Designing a nanobody against a Hymenobacter PsbP domain

An aspartate in a loop of the target sits where the starting nanobody's framework, CDR1 and CDR3 converge. The target is the PsbP C-terminal domain-containing protein from Hymenobacter, and the site also takes in a helix and a largely hydrophobic set of strands. Nothing here has been assayed: all structures and effects on binding are a model's predictions.

Target sequence: MIRLLCLFLLLLPLGARAQIEPEGPLQWVRLPQYQLQYHVPADWTPVRQITDSSLVVTYFNPDHTLRFVAGKVQNAAARTTPAEALAQLARQYGVTPPPPVPAAYDGVQFLETAGTGRLDGQPQRYQALAAEHRGHLLLVYITGAPEVFVAHQAEVQRILHSMRTYRGRGR

Starting nanobody: EVQLVESGGGLVQPGGSLRLSCAASGGTIFINPTGWFRQAPGKEREFVAAIYLLFGVIAYADSVKGRFTISADNSKNTAYLQMNSLKPEDTAVYYCAKKNYRGGIDWGQGTLVTVSS

Residues are numbered sequentially along each chain, not by an antibody scheme. Each step makes one swap in the current lead, the best nanobody so far, and is compared with it.

1. What does p.Phe55Val do in CDR2, where phenylalanine lies against target Val56, Val69, Ala70, Gly71, Val73 and Leu139 and shares a backbone hydrogen bond with Gln74? Predicted affinity decreases sharply. The model can no longer place the nanobody reliably, probably because valine is too short to cover this hydrophobic patch.

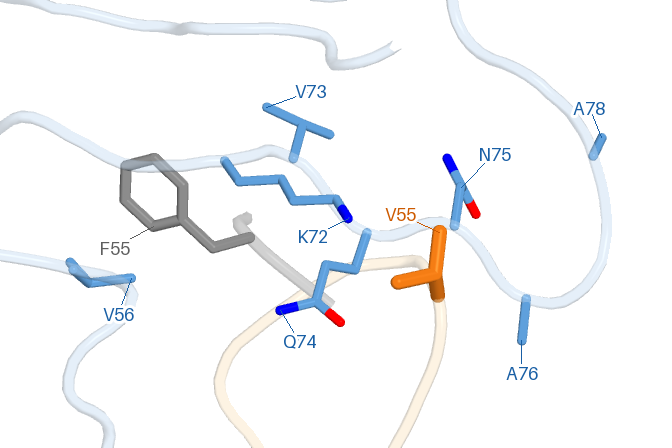
The p.Phe55Val variant is laid onto the earlier pose, with the old side chain gray, the new one orange and target residues, including Val56, Val73 and Gln74, blue. The close-ups each come from a single predicted structure, whose polar contacts are dashed; the text goes by what most predictions agree on, which may be fewer bonds.

2. How does a larger ring, p.Phe55Trp, fare on the same patch? It is expected to hurt badly. Tryptophan keeps the old contacts and adds target Lys72 and Tyr141, but binder Leu54 loses that tyrosine, binder Phe37 leaves target Ile50, and binder Asp106 nears the like-charged target Asp120. The extra bulk seems to upset the fit elsewhere.

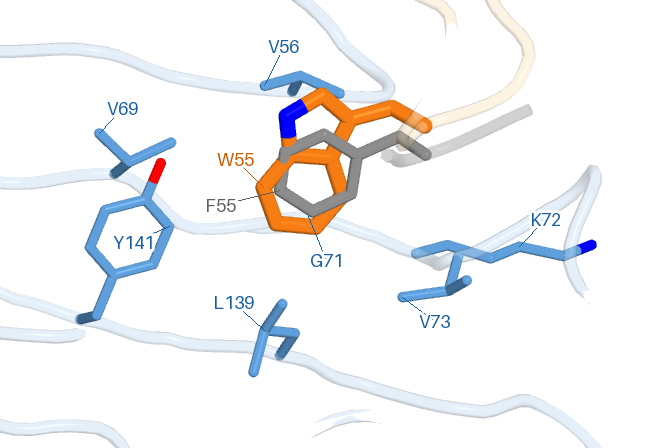
The p.Phe55Trp swap is shown with target Val56, Val69, Lys72, Leu139 and Tyr141.

3. In CDR1, Thr28 hydrogen-bonds to target Gln92 and, through its backbone, to target Asp120, so what follows from p.Thr28Ile? The swap is predicted to be strongly deleterious. No dependable binding arrangement emerges. Isoleucine is branched like threonine but larger and without a hydroxyl, which suggests that this spot needs a small polar group.

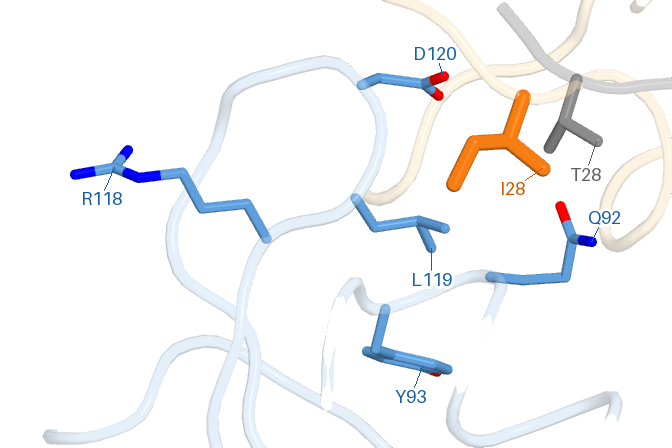
The p.Thr28Ile swap appears beside target Gln92, Tyr93 and Asp120.

4. What about p.Tyr101Ile in CDR3, where tyrosine rests against target Gln122 and Gln124? Predicted affinity increases, and this becomes the current lead. Isoleucine keeps both neighbors, adds target Arg67, Leu119 and Asp120, and makes a backbone hydrogen bond to that arginine. A compact aliphatic side chain may let the loop settle closer than a ring does.

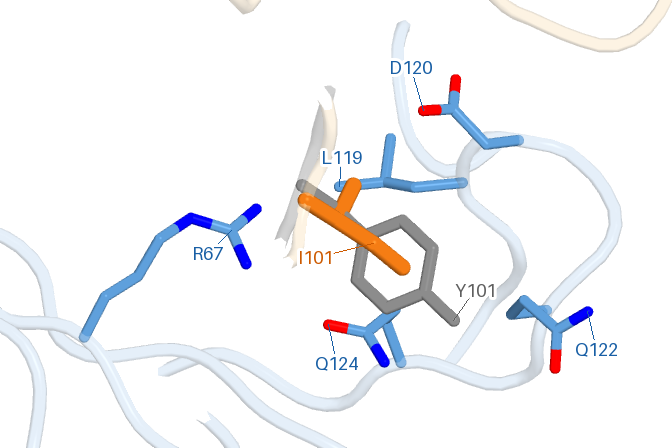
Target Arg67, Leu119, Asp120, Gln122 and Gln124 are drawn around p.Tyr101Ile.

5. Binder Gly56 only grazes target Gln74; what happens with p.Gly56Arg? The swap is expected to help and is carried forward. Arginine lies along target Val73 and Gln74, hydrogen-bonding to the latter's backbone and to target Thr80. Its length plausibly brings polar partners beside the hydrophobic patch within reach.

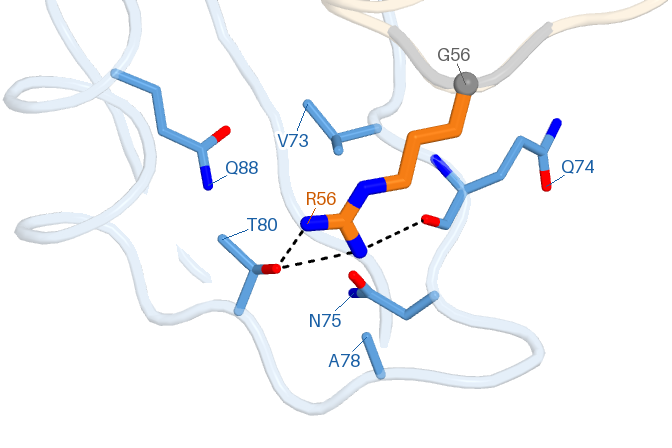
The p.Gly56Arg swap is shown with target Val73, Gln74 and Thr80.

6. Does it matter if p.Gly26Pro stiffens CDR1 where glycine brushes target Asp120 and Gly121? The change is predicted to be neutral and is not kept. Proline sits more fully against both residues, but that added contact apparently brings no net gain.

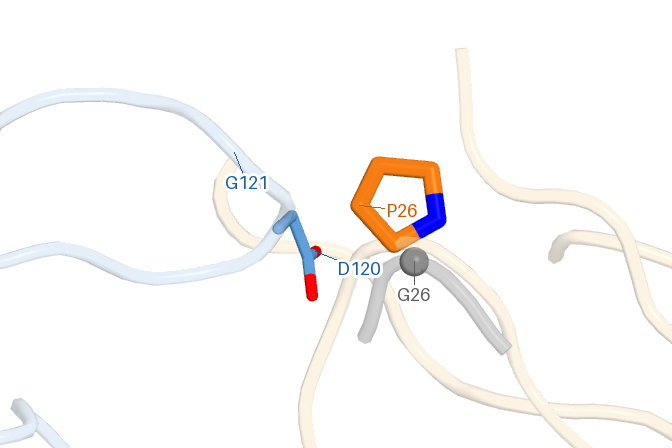
The p.Gly26Pro swap appears with target Asp120 and Gly121.

7. What comes of p.Leu54Asn, given that this CDR2 leucine nestles against target Leu89, Leu139 and Tyr141? Predicted affinity decreases steeply. Asparagine gives up those contacts and hydrogen-bonds to target Gln92, while binder Thr28 and Phe30 lose their hold on the helix. The new bond is probably poor compensation for the lost hydrophobic cover and the disturbance to CDR1.

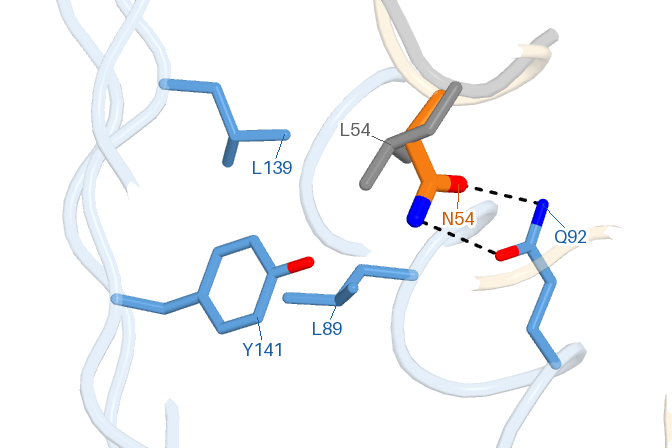
Target Leu89, Gln92, Leu139 and Tyr141 are drawn around p.Leu54Asn.

8. Binder Phe30 leans on Gln88 and Gln92 of the target helix, so how does p.Phe30Met compare? Predicted affinity is about the same, and phenylalanine stays. Methionine touches the same glutamines, although binder Leu54 loses target Leu89. A sizeable nonpolar side chain seems sufficient here, with or without a ring.

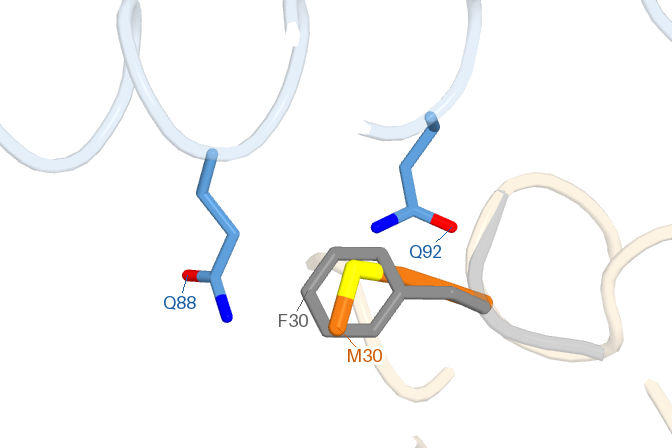
The p.Phe30Met swap is shown with target Gln88 and Gln92.

9. What if p.Val57Tyr enlarges the CDR2 residue that touches target Leu55? This is expected to hurt. Tyrosine instead meets target Ser54 and Val56 and hydrogen-bonds to the backbone of target Lys72. The nanobody shifts, and its Phe55 loses both target Ala70 and the backbone bond to target Gln74. Making room for the ring probably unseats this neighbor.

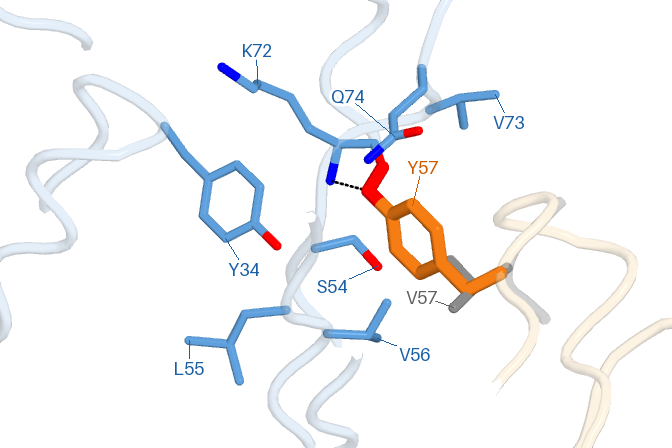
The p.Val57Tyr swap appears among target Ser54, Leu55, Val56 and Lys72.

10. In CDR3, Lys99 only skims target Val47, Arg48 and Gln49; what should we expect from p.Lys99Pro? It is predicted to be severely deleterious. Proline makes no lasting target contact, binder Ile101 loses target Arg67, and binder Phe30 loses target Gln88. Proline restricts the backbone and removes its amide hydrogen, so a distorted CDR3 is a likely cause.

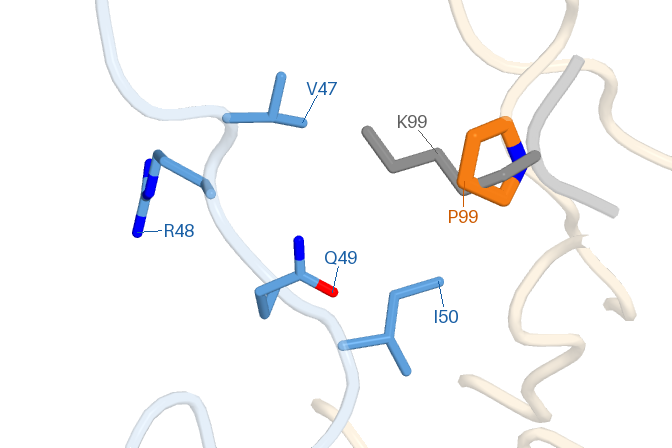
Target Val47, Arg48, Gln49 and Ile50 are drawn beside p.Lys99Pro.

11. What is the effect of p.Ile31Val, which trims a CDR1 side chain touching target Leu89, Tyr93 and Leu119? Predicted affinity holds roughly level, and isoleucine remains. Valine keeps target Leu119 and exchanges the others for target Gln92, suggesting some latitude in size.

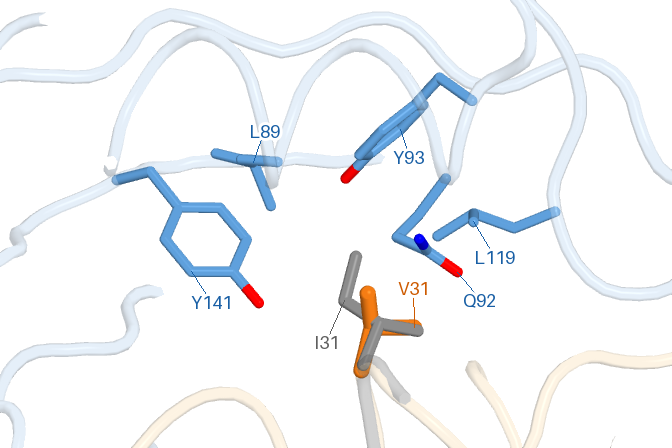
The p.Ile31Val swap is shown with target Leu89, Gln92, Tyr93 and Leu119.

12. Binder Ile101 has a backbone bond to target Arg67 and touches it along with Leu119, Asp120, Gln122 and Gln124, so where does p.Ile101Phe lead? Predicted affinity decreases. Phenylalanine loses the hydrogen bond and both glutamines. Since tyrosine also trails isoleucine, a compact shape appears to suit this position more than an aromatic one.

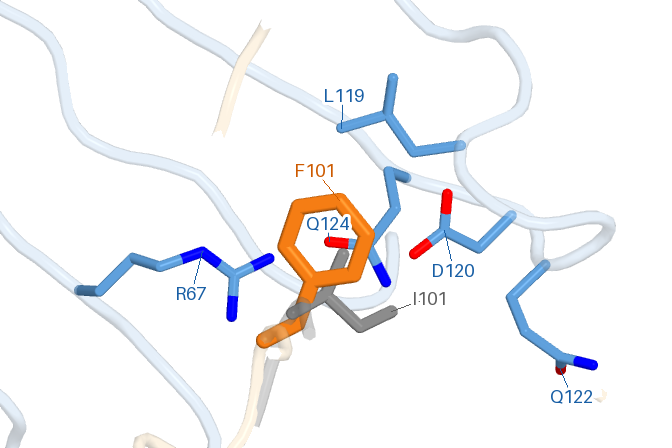
The p.Ile101Phe swap appears among target Arg67, Leu119, Asp120, Gln122 and Gln124.

13. How does CDR2 respond to p.Tyr52Pro, where tyrosine rests on target Val56? The swap is expected to hurt greatly. The model finds no trustworthy placement for the nanobody. Either the missing ring or a bent loop could be responsible, and this step cannot separate them.

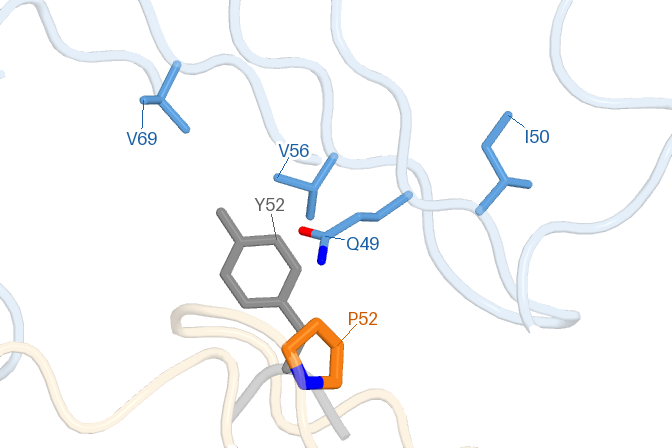
Target Gln49, Ile50, Val56 and Val69 are drawn around p.Tyr52Pro.

14. Binder Asn32 hydrogen-bonds to target Arg67 in the starting design but only brushes target Asp120 in the current lead; what does p.Asn32Asp do? It is predicted to be beneficial and joins the current lead. Aspartate forms a salt bridge with target Arg67, which parts from binder Ile101. That attraction apparently outweighs both this loss and the nearby negative charge of target Asp120.

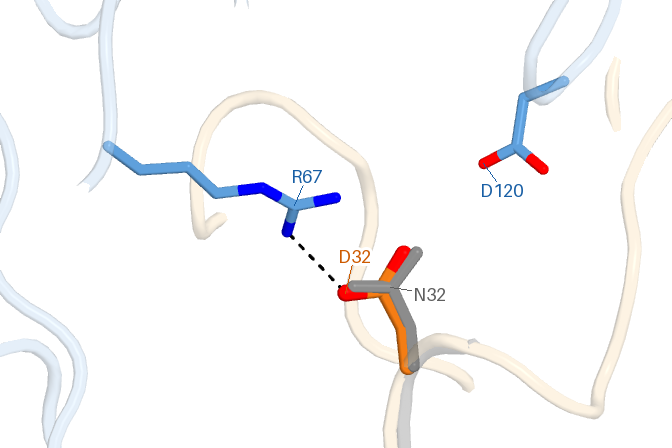
The p.Asn32Asp swap is shown with target Arg67 and Asp120.

15. What happens with p.Ile31Pro, now that isoleucine contacts target Leu89, Tyr93, Leu119 and Tyr141? Predicted affinity decreases. Proline touches target Gln92 and Leu119, just as the tolerated valine does, but binder Thr28 loses its hydrogen bonds and binder Phe30 leaves target Gln88. That points to an altered CDR1 backbone more than to side-chain size.

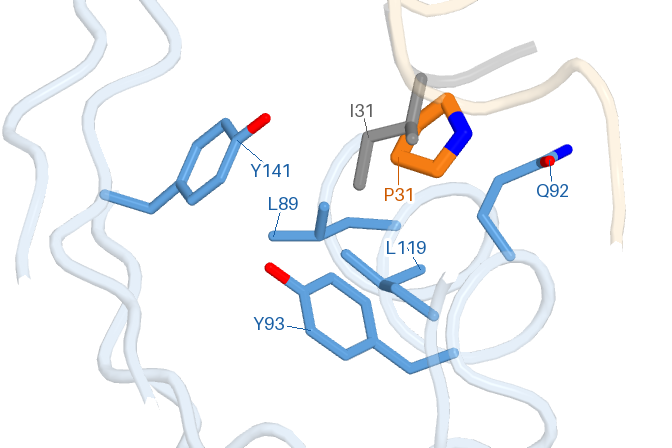
The p.Ile31Pro swap appears among target Leu89, Gln92, Tyr93, Leu119 and Tyr141.

16. Binder Arg56 still lies along target Val73 and hydrogen-bonds to target Gln74 and Thr80, so what does the reversal p.Arg56Gly do? It is predicted to be neutral, and arginine stays. Glycine again makes only glancing contact with target Gln74. The contacts do not explain the mismatch with step 5. Arginine's predicted benefit may depend on the rest of the binder, which now includes Asp32, or may be less secure than it first appears.

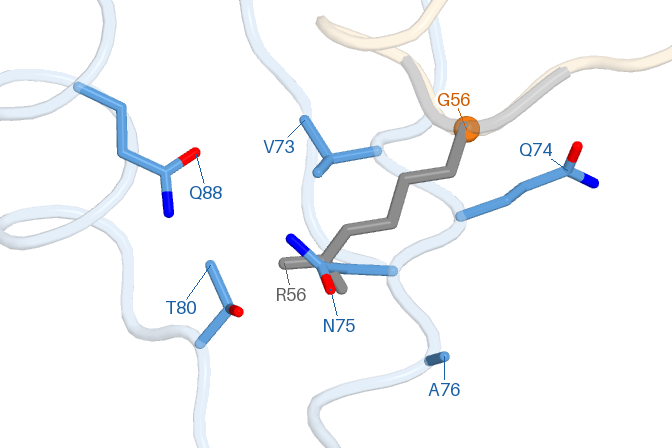
Target Val73, Gln74 and Thr80 are drawn beside p.Arg56Gly.

The best design overall carries p.Asn32Asp/p.Gly56Arg/p.Tyr101Ile. Its predicted affinity is far higher than that of the starting nanobody, and its interface is modelled with confidence.

Final nanobody: EVQLVESGGGLVQPGGSLRLSCAASGGTIFIDPTGWFRQAPGKEREFVAAIYLLFRVIAYADSVKGRFTISADNSKNTAYLQMNSLKPEDTAVYYCAKKNIRGGIDWGQGTLVTVSS

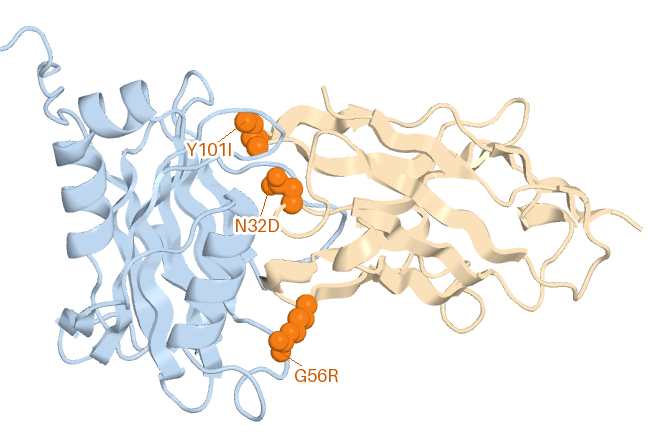
The whole final complex is shown with the target pale blue, the binder pale orange and the side chains that differ from the start as orange spheres.

What, then, does this target want from a binder? In CDR2, the predictions favor closely fitted hydrophobic side chains on the target's strands: Phe55, which neither valine nor tryptophan can replace, Leu54 against target Leu139 and Tyr141, and probably Tyr52, though it is compared only with proline. In CDR1, they favor a small hydrogen-bonding residue at 28, nonpolar residues with some freedom of shape at 30 and 31, and an acid at 32 facing target Arg67. In CDR3, they favor a compact aliphatic residue at 101 beside target Leu119. Binder Lys98 forms a salt bridge with target Asp120 but is never varied, and the value of binder Arg56 remains uncertain.

The predictions argue against a polar residue at binder position 54, aromatic rings at 57 and 101, and proline at 31, 52 or 99. Above all, they discourage gaining a local contact at the price of disturbing the residues that already hold the interface together.